Side-chain replacements in a nanobody against ribosomal protein bS6

The target is the small ribosomal subunit protein bS6 from Eubacteriales.

Target sequence: MRSYETLFVLKPDLDEETTVAAVDKIAELIQQVKGTVEQVSRWGKKRLAYEIQDFREGYYTLILFQGLPETVKELDRVMRLSDGVLRHTIVRRDAD

Starting nanobody, numbered sequentially rather than by an antibody scheme: QVQLQESGGGLVQAGDSLRLSCAASGRTISSLAMGWFRQAPGKEREFVAASARRTYYADSVKGRFTISRNNAKNTVYLQMNSLKPEDTAVYYCVASDEFIAIALSYEELVDYWGQGTQVTVSS

Predicted complex (target, then binder):
């Protein structure tokens, strides 16, 4: 198990209930693929540095988690295929 | 309030190395995510490298560039090896109050910008 961070940006035109559900689904996916969610931080709507899919803002969420290489691979794959995810980044946090 | 001052830019040949320095003031860099962006003529700013508990690099510079810190001098460095003409850009030192390197990969999450230093790589 290693420590990871993922920052992802959701479409800003979702209502609050739908946004919460989308974040929860990503957190559930991490756990389904042998990960452990440590923290979910909702940074909220922010202006994008550049327009993505005709959106000028997005909903930013940071998740800190532990997982295996397979955890990260599946998370990356699912987020690439998710219509509601405008952008995502996954990085390994561990190591000294 | 954090102020960032870059130095070390210049004109070099393809294949050369160059080291950029970024002196920080106002706060110790031990509590900041520190990094570098660059902007080539006519292009958008792009992420280059970030340092917090770990380092993170753009794919285009991975293996050629190294970010490092000297906390005693409150300074961050970017060692650029095997330079290519496409590395030509204004290089900006950047910092974030969040001690999370991933935040610096998003331009809109950068809290502090330096003035930039020009790096030109001729073929």
């Amino acid at each position: 198990m290693r420590s990871y961070e993922t920052l992802f940006v959701l479409k800003p035109d979702l209502d609050e209930e739908t946004t919460v559900a989308a974040v929860d689904k990503i957190a559930e996916l991490i756990q389904q693929v042998k990960g452990t969610v440590e923290q979910v931080s909702r940074w909220g709507k922010k202006r994008l540095a550049y327009e993505i899919q005709d959106f000028r803002e997005g909903y930013y969420t940071l998740i800190l988690f532990q997982g295996l290489p397979e955890t990260v691979k599946e998370l990356d794959r699912v987020m690439r295929l998710s219509d509601g995810v405008l952008r995502h980044t996954i990085v390994r946090r561990d190591a000294d | 309030q954090v102020q960032l001052q870059e130095s070390g830019g210049g004109l070099v040949q393809a294949g050369d190395s160059l080291r950029l320095s970024c002196a920080a003031s106002g706060r110790t860099i031990s509590s900041l995510a520190m990094g570098w962006f660059r902007q080539a003529p006519g292009k958008e700013r792009e992420f280059v490298a970030a340092s917090a508990r770990r380092t993170y690099y753009a794919d285009s510079v991975k293996g050629r560039f190294t970010i490092s810190r000297n906390n005693a001098k409150n300074t961050v460095y970017l060692q650029m090896n095997s330079l290519k003409p496409e590395d030509t850009a204004v290089y900006y030192c950047v910092a974030s109050d969040e001690f999370i390197a991933i935040a610096l990969s998003y331009e809109e999450l950068v809290d502090y910008w330096g003035q930039g230093t020009q790096v030109t790589v001729s073929s």

Nothing here has been measured: the structures and the effects on binding are computed predictions, best read as plausible estimates.

1. The first round makes the replacement Y106W in the binder's CDR3, and the variant ranks about level with the starting design, which remains the reference. Y106 lies against target L7, Y60, R87 and T89, and hydrogen-bonds to T89 and the backbone of L7. Tryptophan gives up those bonds but also reaches target V9 and H88, while binder I102 gains contact with target L62. The broader ring plausibly makes up for the lost hydroxyl.

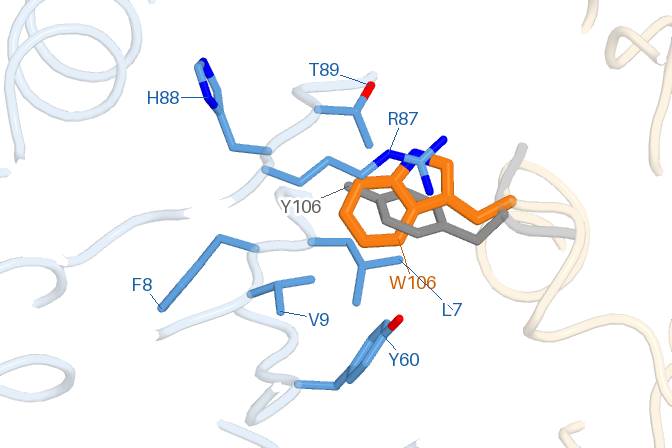
Y106W near target L7, V9, Y60 and T89, with the old side chain in gray, the new one in orange and target residues in blue. The close-ups each come from a single predicted structure, whose polar contacts are dashed; the text follows the consensus of the predictions, so the two can differ.

2. Together, I102L and Y106R in CDR3 are predicted to weaken binding greatly. In the reference, I102 rests on the target's strands at E5, T6, L7, T89 and V91, but the variant cannot be placed reliably. Arginine would remove an aromatic ring and bring positive charge close to target R87, and leucine would shift the branch point at 102. Either could be responsible.

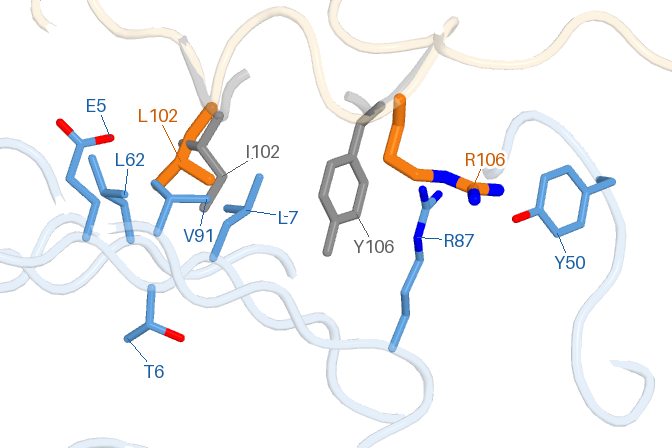
I102L and Y106R, superimposed on the reference pose, with target E5, L7, R87 and V91.

3. With S105D alone, also in CDR3, the design scores far below the reference. The serine only grazes target R87, yet the aspartate variant has no dependable binding geometry. An acid near an arginine might seem favorable, and the contacts do not explain the loss.

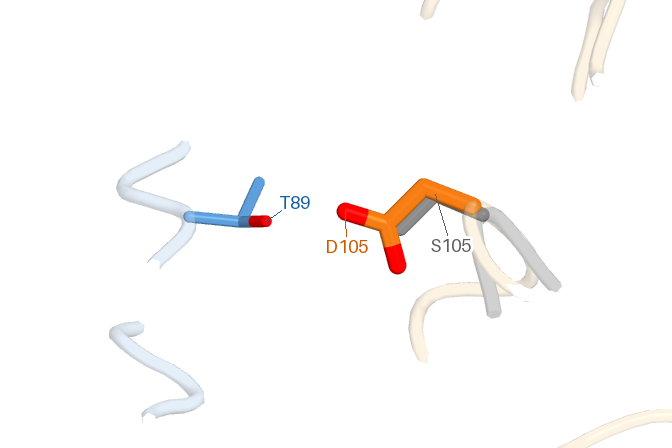
S105D, overlaid on the reference pose, with target T89.

4. This round combines Y56L in CDR2 with A101G and Y106F in CDR3, and the result ranks worse. In the reference, Y56 leans on target V91, A101 has no consistent partner, and Y106 makes both ring contacts and hydrogen bonds. The variant's position on the target is uncertain. Loss of the hydroxyl at 106, a more flexible loop or a poorer fit at 56 could each contribute.

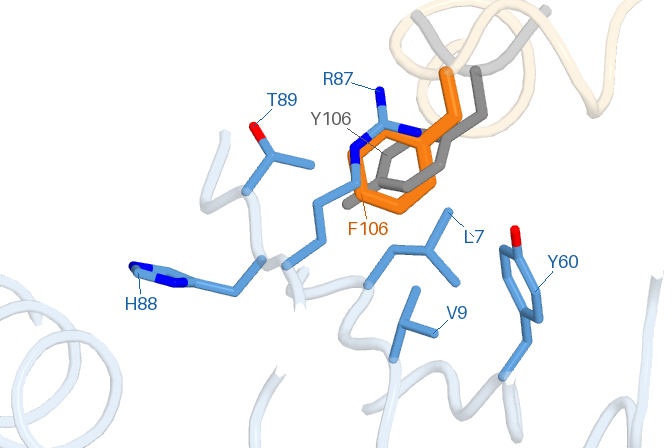
Y106F among target L7, Y60, R87 and T89.

5. The single replacement Y106L is expected to give a much weaker binder. Leucine is hydrophobic, but it has neither the flat face that tyrosine presents to target L7, Y60 and R87 nor its hydroxyl, and no reliable complex emerges. Since tryptophan is tolerated, the site appears to need a large aromatic ring.

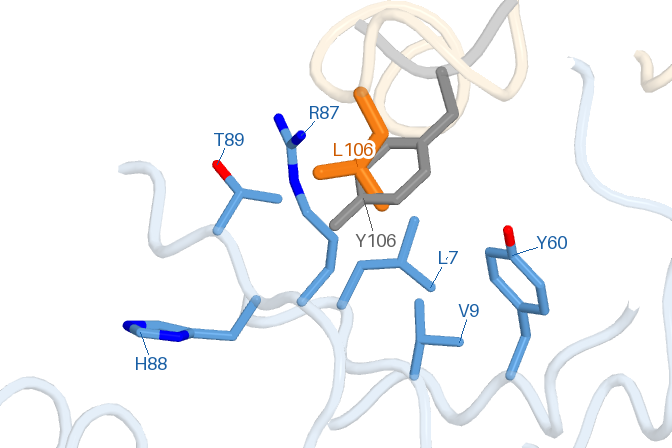
Y106L beside target L7, V9, Y60 and R87.

6. R54Q, in CDR2, is predicted to strengthen binding. The original arginine lies against target R93, a residue of the same charge. Glutamine keeps that contact and adds a hydrogen bond to target E5, and the neighboring binder T55 now bonds to target D94. Relief of repulsion and the new polar contacts probably account for the gain. This variant becomes the reference.

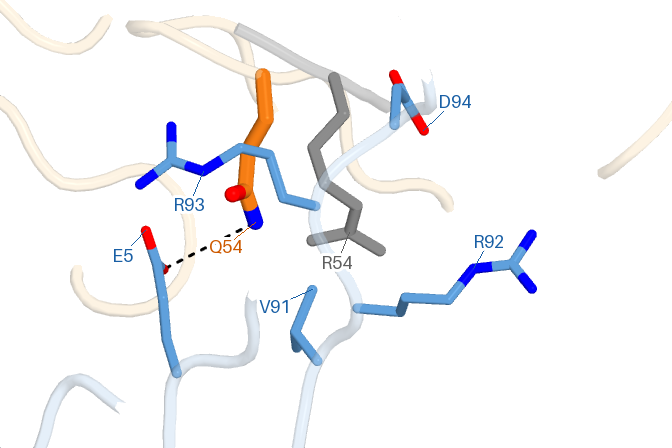
R54Q with target E5, V91, R93 and D94.

7. A variant carrying E98Y, I102H and Y106F, all in CDR3, ranks far worse. In the reference, E98 touches target W43, while I102 and Y106 both cover target L7 and T89. The new contacts are too uncertain to describe. A polar histidine on a largely nonpolar patch is a likely liability, but its effect cannot be separated from the other replacements.

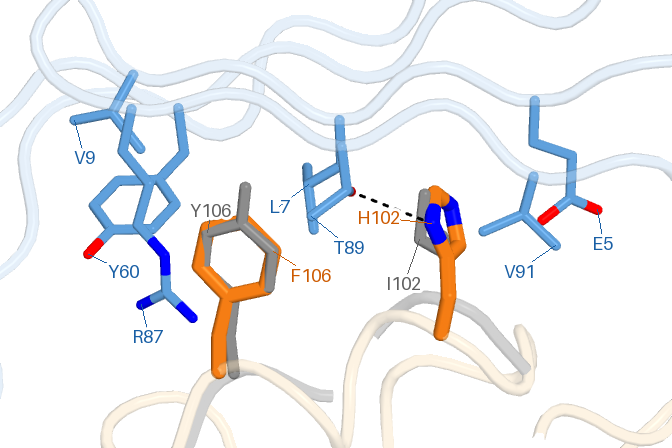
I102H and Y106F near target L7, Y60, T89 and V91.

8. Pairing Y56S with Y106D puts the design far below the reference. The rings that meet target V91 and the patch around L7 and Y60 give way to short polar groups, and the binder finds no well-defined placement. Although target R87 is nearby, an acid at 106 does not appear to offset what the pair removes.

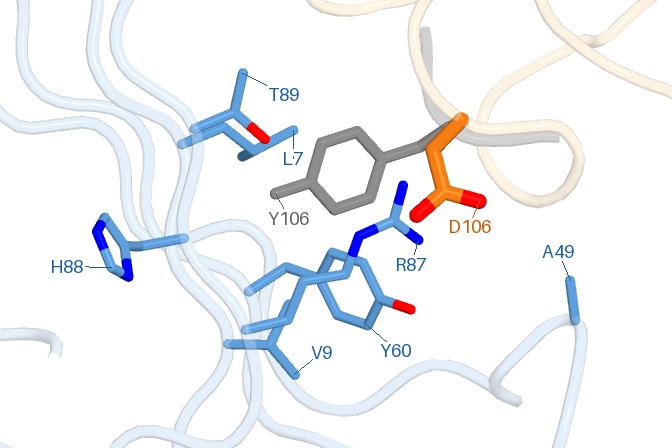
Y106D, mapped onto the reference pose, with target L7, Y60, R87 and T89.

9. Much weaker binding is predicted when the reversion Q54R joins I100V and E108D in CDR3. The reference uses Q54 to bond to target E5 and I100 to touch target L62, while E108 lies along target L48, A49 and Y60 and hydrogen-bonds to Y60. No trustworthy arrangement is found for the variant. Undoing round 6 presumably costs something, and the shortened side chains may also fall short of their partners.

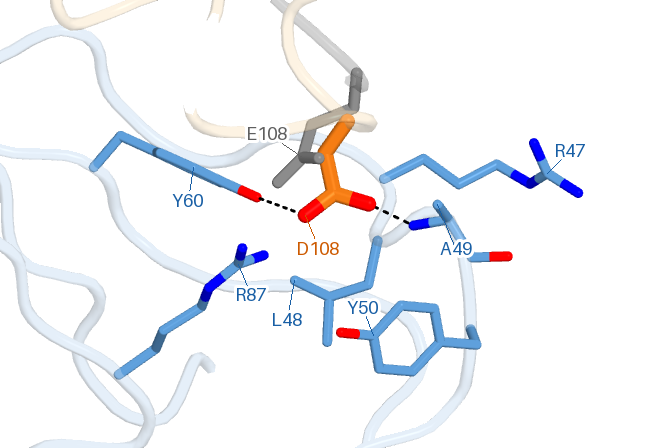
E108D beside target L48, A49 and Y60.

10. On its own, I102F scores far below the reference. Phenylalanine retains the isoleucine's partners and even adds target L62. Elsewhere, however, the hydrogen bonds from binder Q54 to target E5 and from binder T55 to target D94 disappear, as does the contact of binder A103 with target W43. The ring is probably too bulky, displacing the surrounding loops as it fits in.

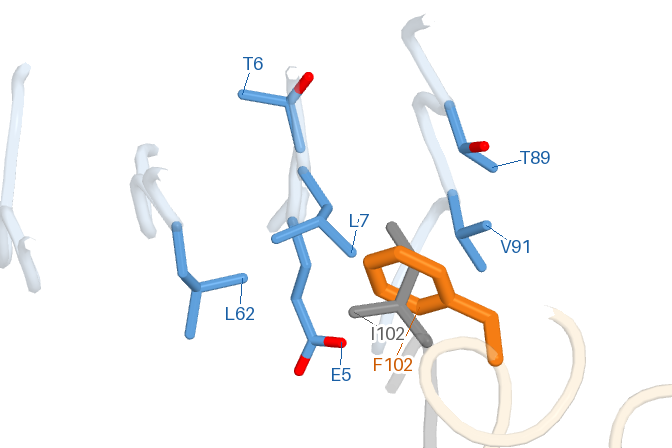
I102F against target E5, L7, L62, T89 and V91.

11. With Y56F, E98K and I100T, the design is expected to be a stronger binder. F56 still meets target V91, and K98 still meets target W43, though its charge now sits near that of target K46. T100 preserves the contact with target L62 and adds a hydrogen bond to target E5. Binder R53 gains a salt bridge to E5 and contact with target R93, whereas binder A103 leaves W43 and binder Y106 loses its bond to the target L7 backbone. The richer polar network around E5 is a reasonable explanation, although no replacement can be credited alone. All three pass into the new reference.

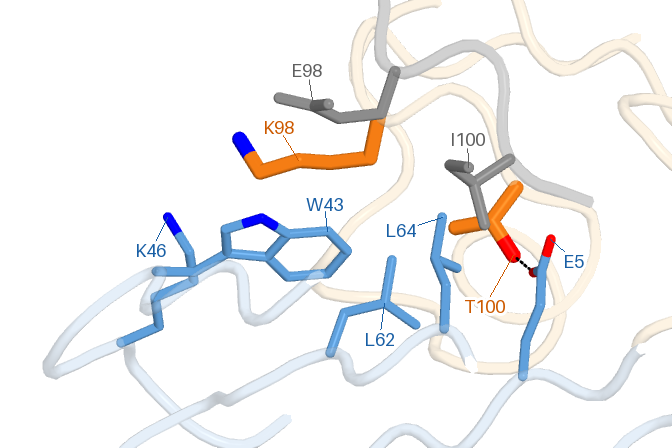
I100T and E98K with target E5, W43, K46 and L62.

12. F56W together with T100L ranks worse. Tryptophan extends from target V91 to T89, while leucine exchanges the threonine's contacts with target E5 and L62 for one with W43. Contacts appear elsewhere, including the bond from binder Y106 to the target L7 backbone, but binder R53 parts from target R93 and binder T55 loses its bond to target D94. The added hydrophobic bulk seems not to repay the interactions it disturbs.

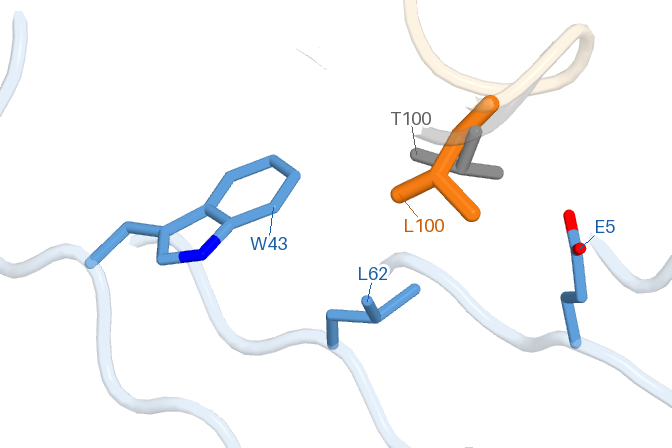
T100L near target E5, W43 and L62.

13. The pair F56M in CDR2 and E107L in CDR3 scores above the reference. Methionine maintains the contact with target V91, so a ring appears unnecessary at 56. Where glutamate only brushes target A49, leucine settles against it, a sensible match of nonpolar groups. That may be the source of the gain, though methionine could also contribute. Both replacements are carried forward into the reference.

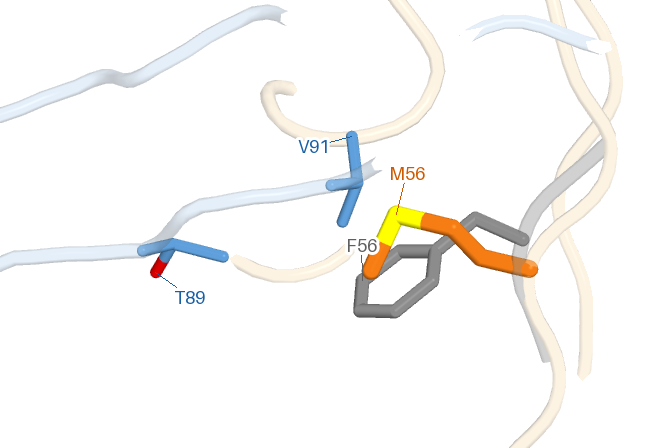
F56M beside target T89 and V91.

14. Y106S is predicted to weaken binding severely. Of the tyrosine's contacts with target L7, Y60, R87 and T89, serine keeps just a glancing touch on R87, and binder L107 also comes away from target A49. A hydroxyl on so short a side chain apparently cannot stand in for the ring.

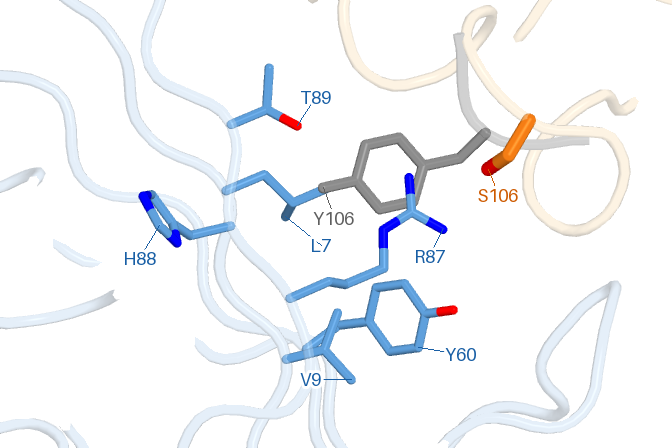
Y106S with target L7, Y60, R87 and T89.

15. Introducing I102G and E108D gives a design that ranks far worse. Glycine forms a backbone hydrogen bond to target E5 but has no side chain to cover target L7, T89 and V91. Aspartate still bonds to target Y60 and touches L48 and A49, but no longer lies against Y60. Binder R53 loses its salt bridge to target E5 and its contact with R93. New bonds from binder Y106 to the target backbone at L7 and T89 do not rescue the design, which suggests that close side-chain packing matters more here.

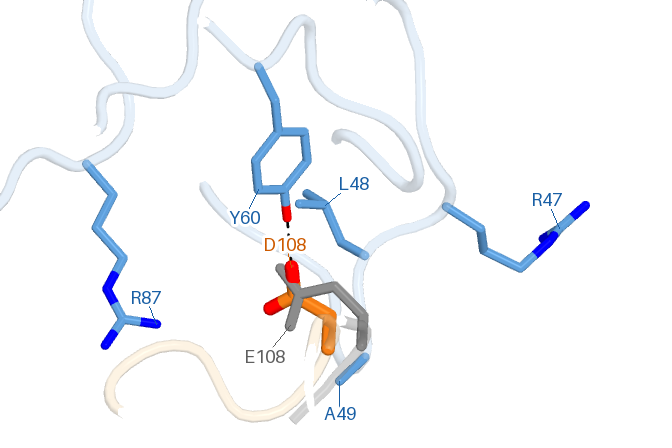
E108D near target L48, A49, Y60 and R87.

16. T100N alone is expected to make a much weaker binder. Like threonine, asparagine hydrogen-bonds to target E5 and touches L62, and binder A103 even regains target W43. The contacts therefore leave the result unexplained. Threonine's compact, branched shape may suit the loop better, but that is conjecture.

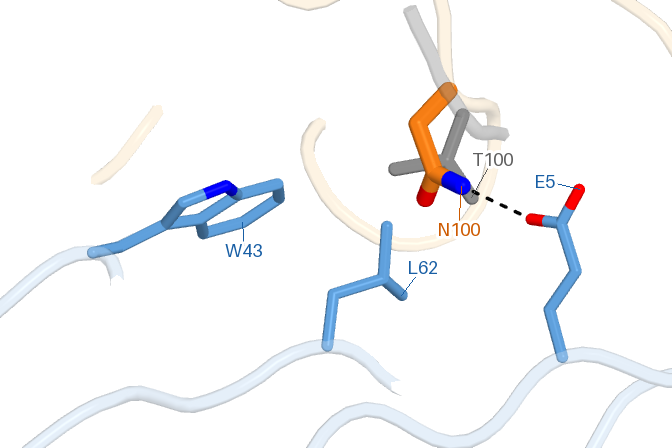
T100N beside target E5, W43 and L62.

17. The combination of Q54K and Y106L scores far below the reference. Q54 bonds to target E5 and lies against V91 and R93, and Y106 covers the patch around target L7, whereas the variant has no clear docking position. Y106L is already damaging by itself in round 5, so any further cost of returning positive charge to the vicinity of target R93 cannot be judged.

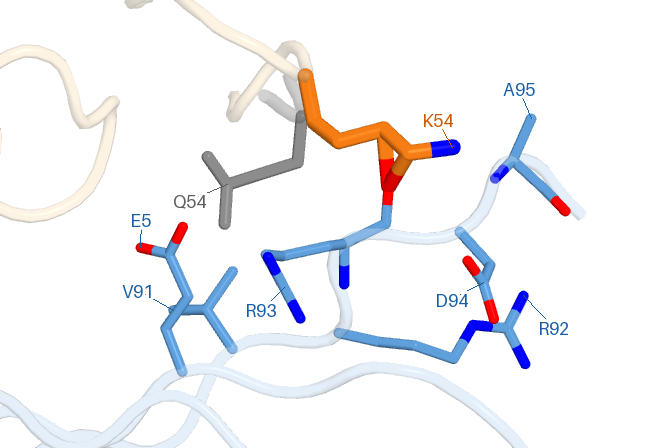
Q54K with target E5, V91, R93 and D94.

18. T100V with E108G is predicted to weaken binding sharply. Valine resembles threonine in shape but lacks the hydroxyl for target E5, and glycine removes the side chain that spans target L48, A49 and Y60. The modelled complex is too uncertain to interpret, and either loss could be the main one.

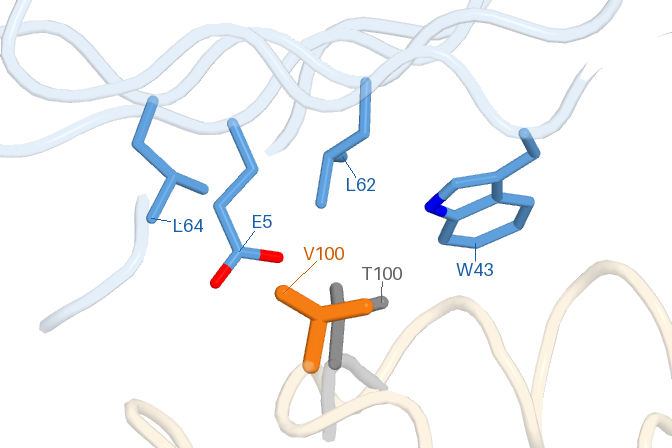
T100V among target E5, W43, L62 and L64.

The best design overall is the reference established in round 13. It differs from the starting nanobody by R54Q, Y56M, E98K, I100T and E107L, ranks far better than it, and has a confidently predicted interface.

Final sequence: QVQLQESGGGLVQAGDSLRLSCAASGRTISSLAMGWFRQAPGKEREFVAASARQTMYADSVKGRFTISRNNAKNTVYLQMNSLKPEDTAVYYCVASDKFTAIALSYLELVDYWGQGTQVTVSS

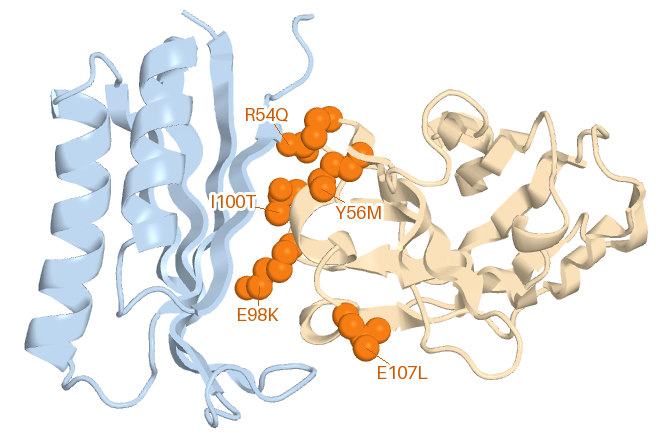
The whole final complex, with the target in pale blue, the binder in pale orange and the side chains that differ from the start as orange spheres.

The predictions favor a binder whose CDR3 fits closely over the target's strands. Binder position 106 needs a large aromatic side chain against target L7, Y60, R87 and T89: tyrosine serves, tryptophan does about as well, and leucine and serine fare far worse. Position 102 favors isoleucine over target L7, T89 and V91, where phenylalanine appears too large. Beside the target's L48 and A49 loop, the best design uses a nonpolar L107 and a long, hydrogen-bonding E108, although the evidence for both comes from combined replacements.

Around target E5 and R93, the predictions favor a polar network, with a neutral glutamine at binder position 54, threonine at 100 and a salt bridge from R53. A hydrophobic side chain at binder position 56, such as methionine, covers the adjacent target V91. The changes to avoid in the binder are removing the ring at 106, resizing 102, placing aspartate at 105, restoring positive charge at 54, and exchanging T100 even for an asparagine that appears to make the same contacts.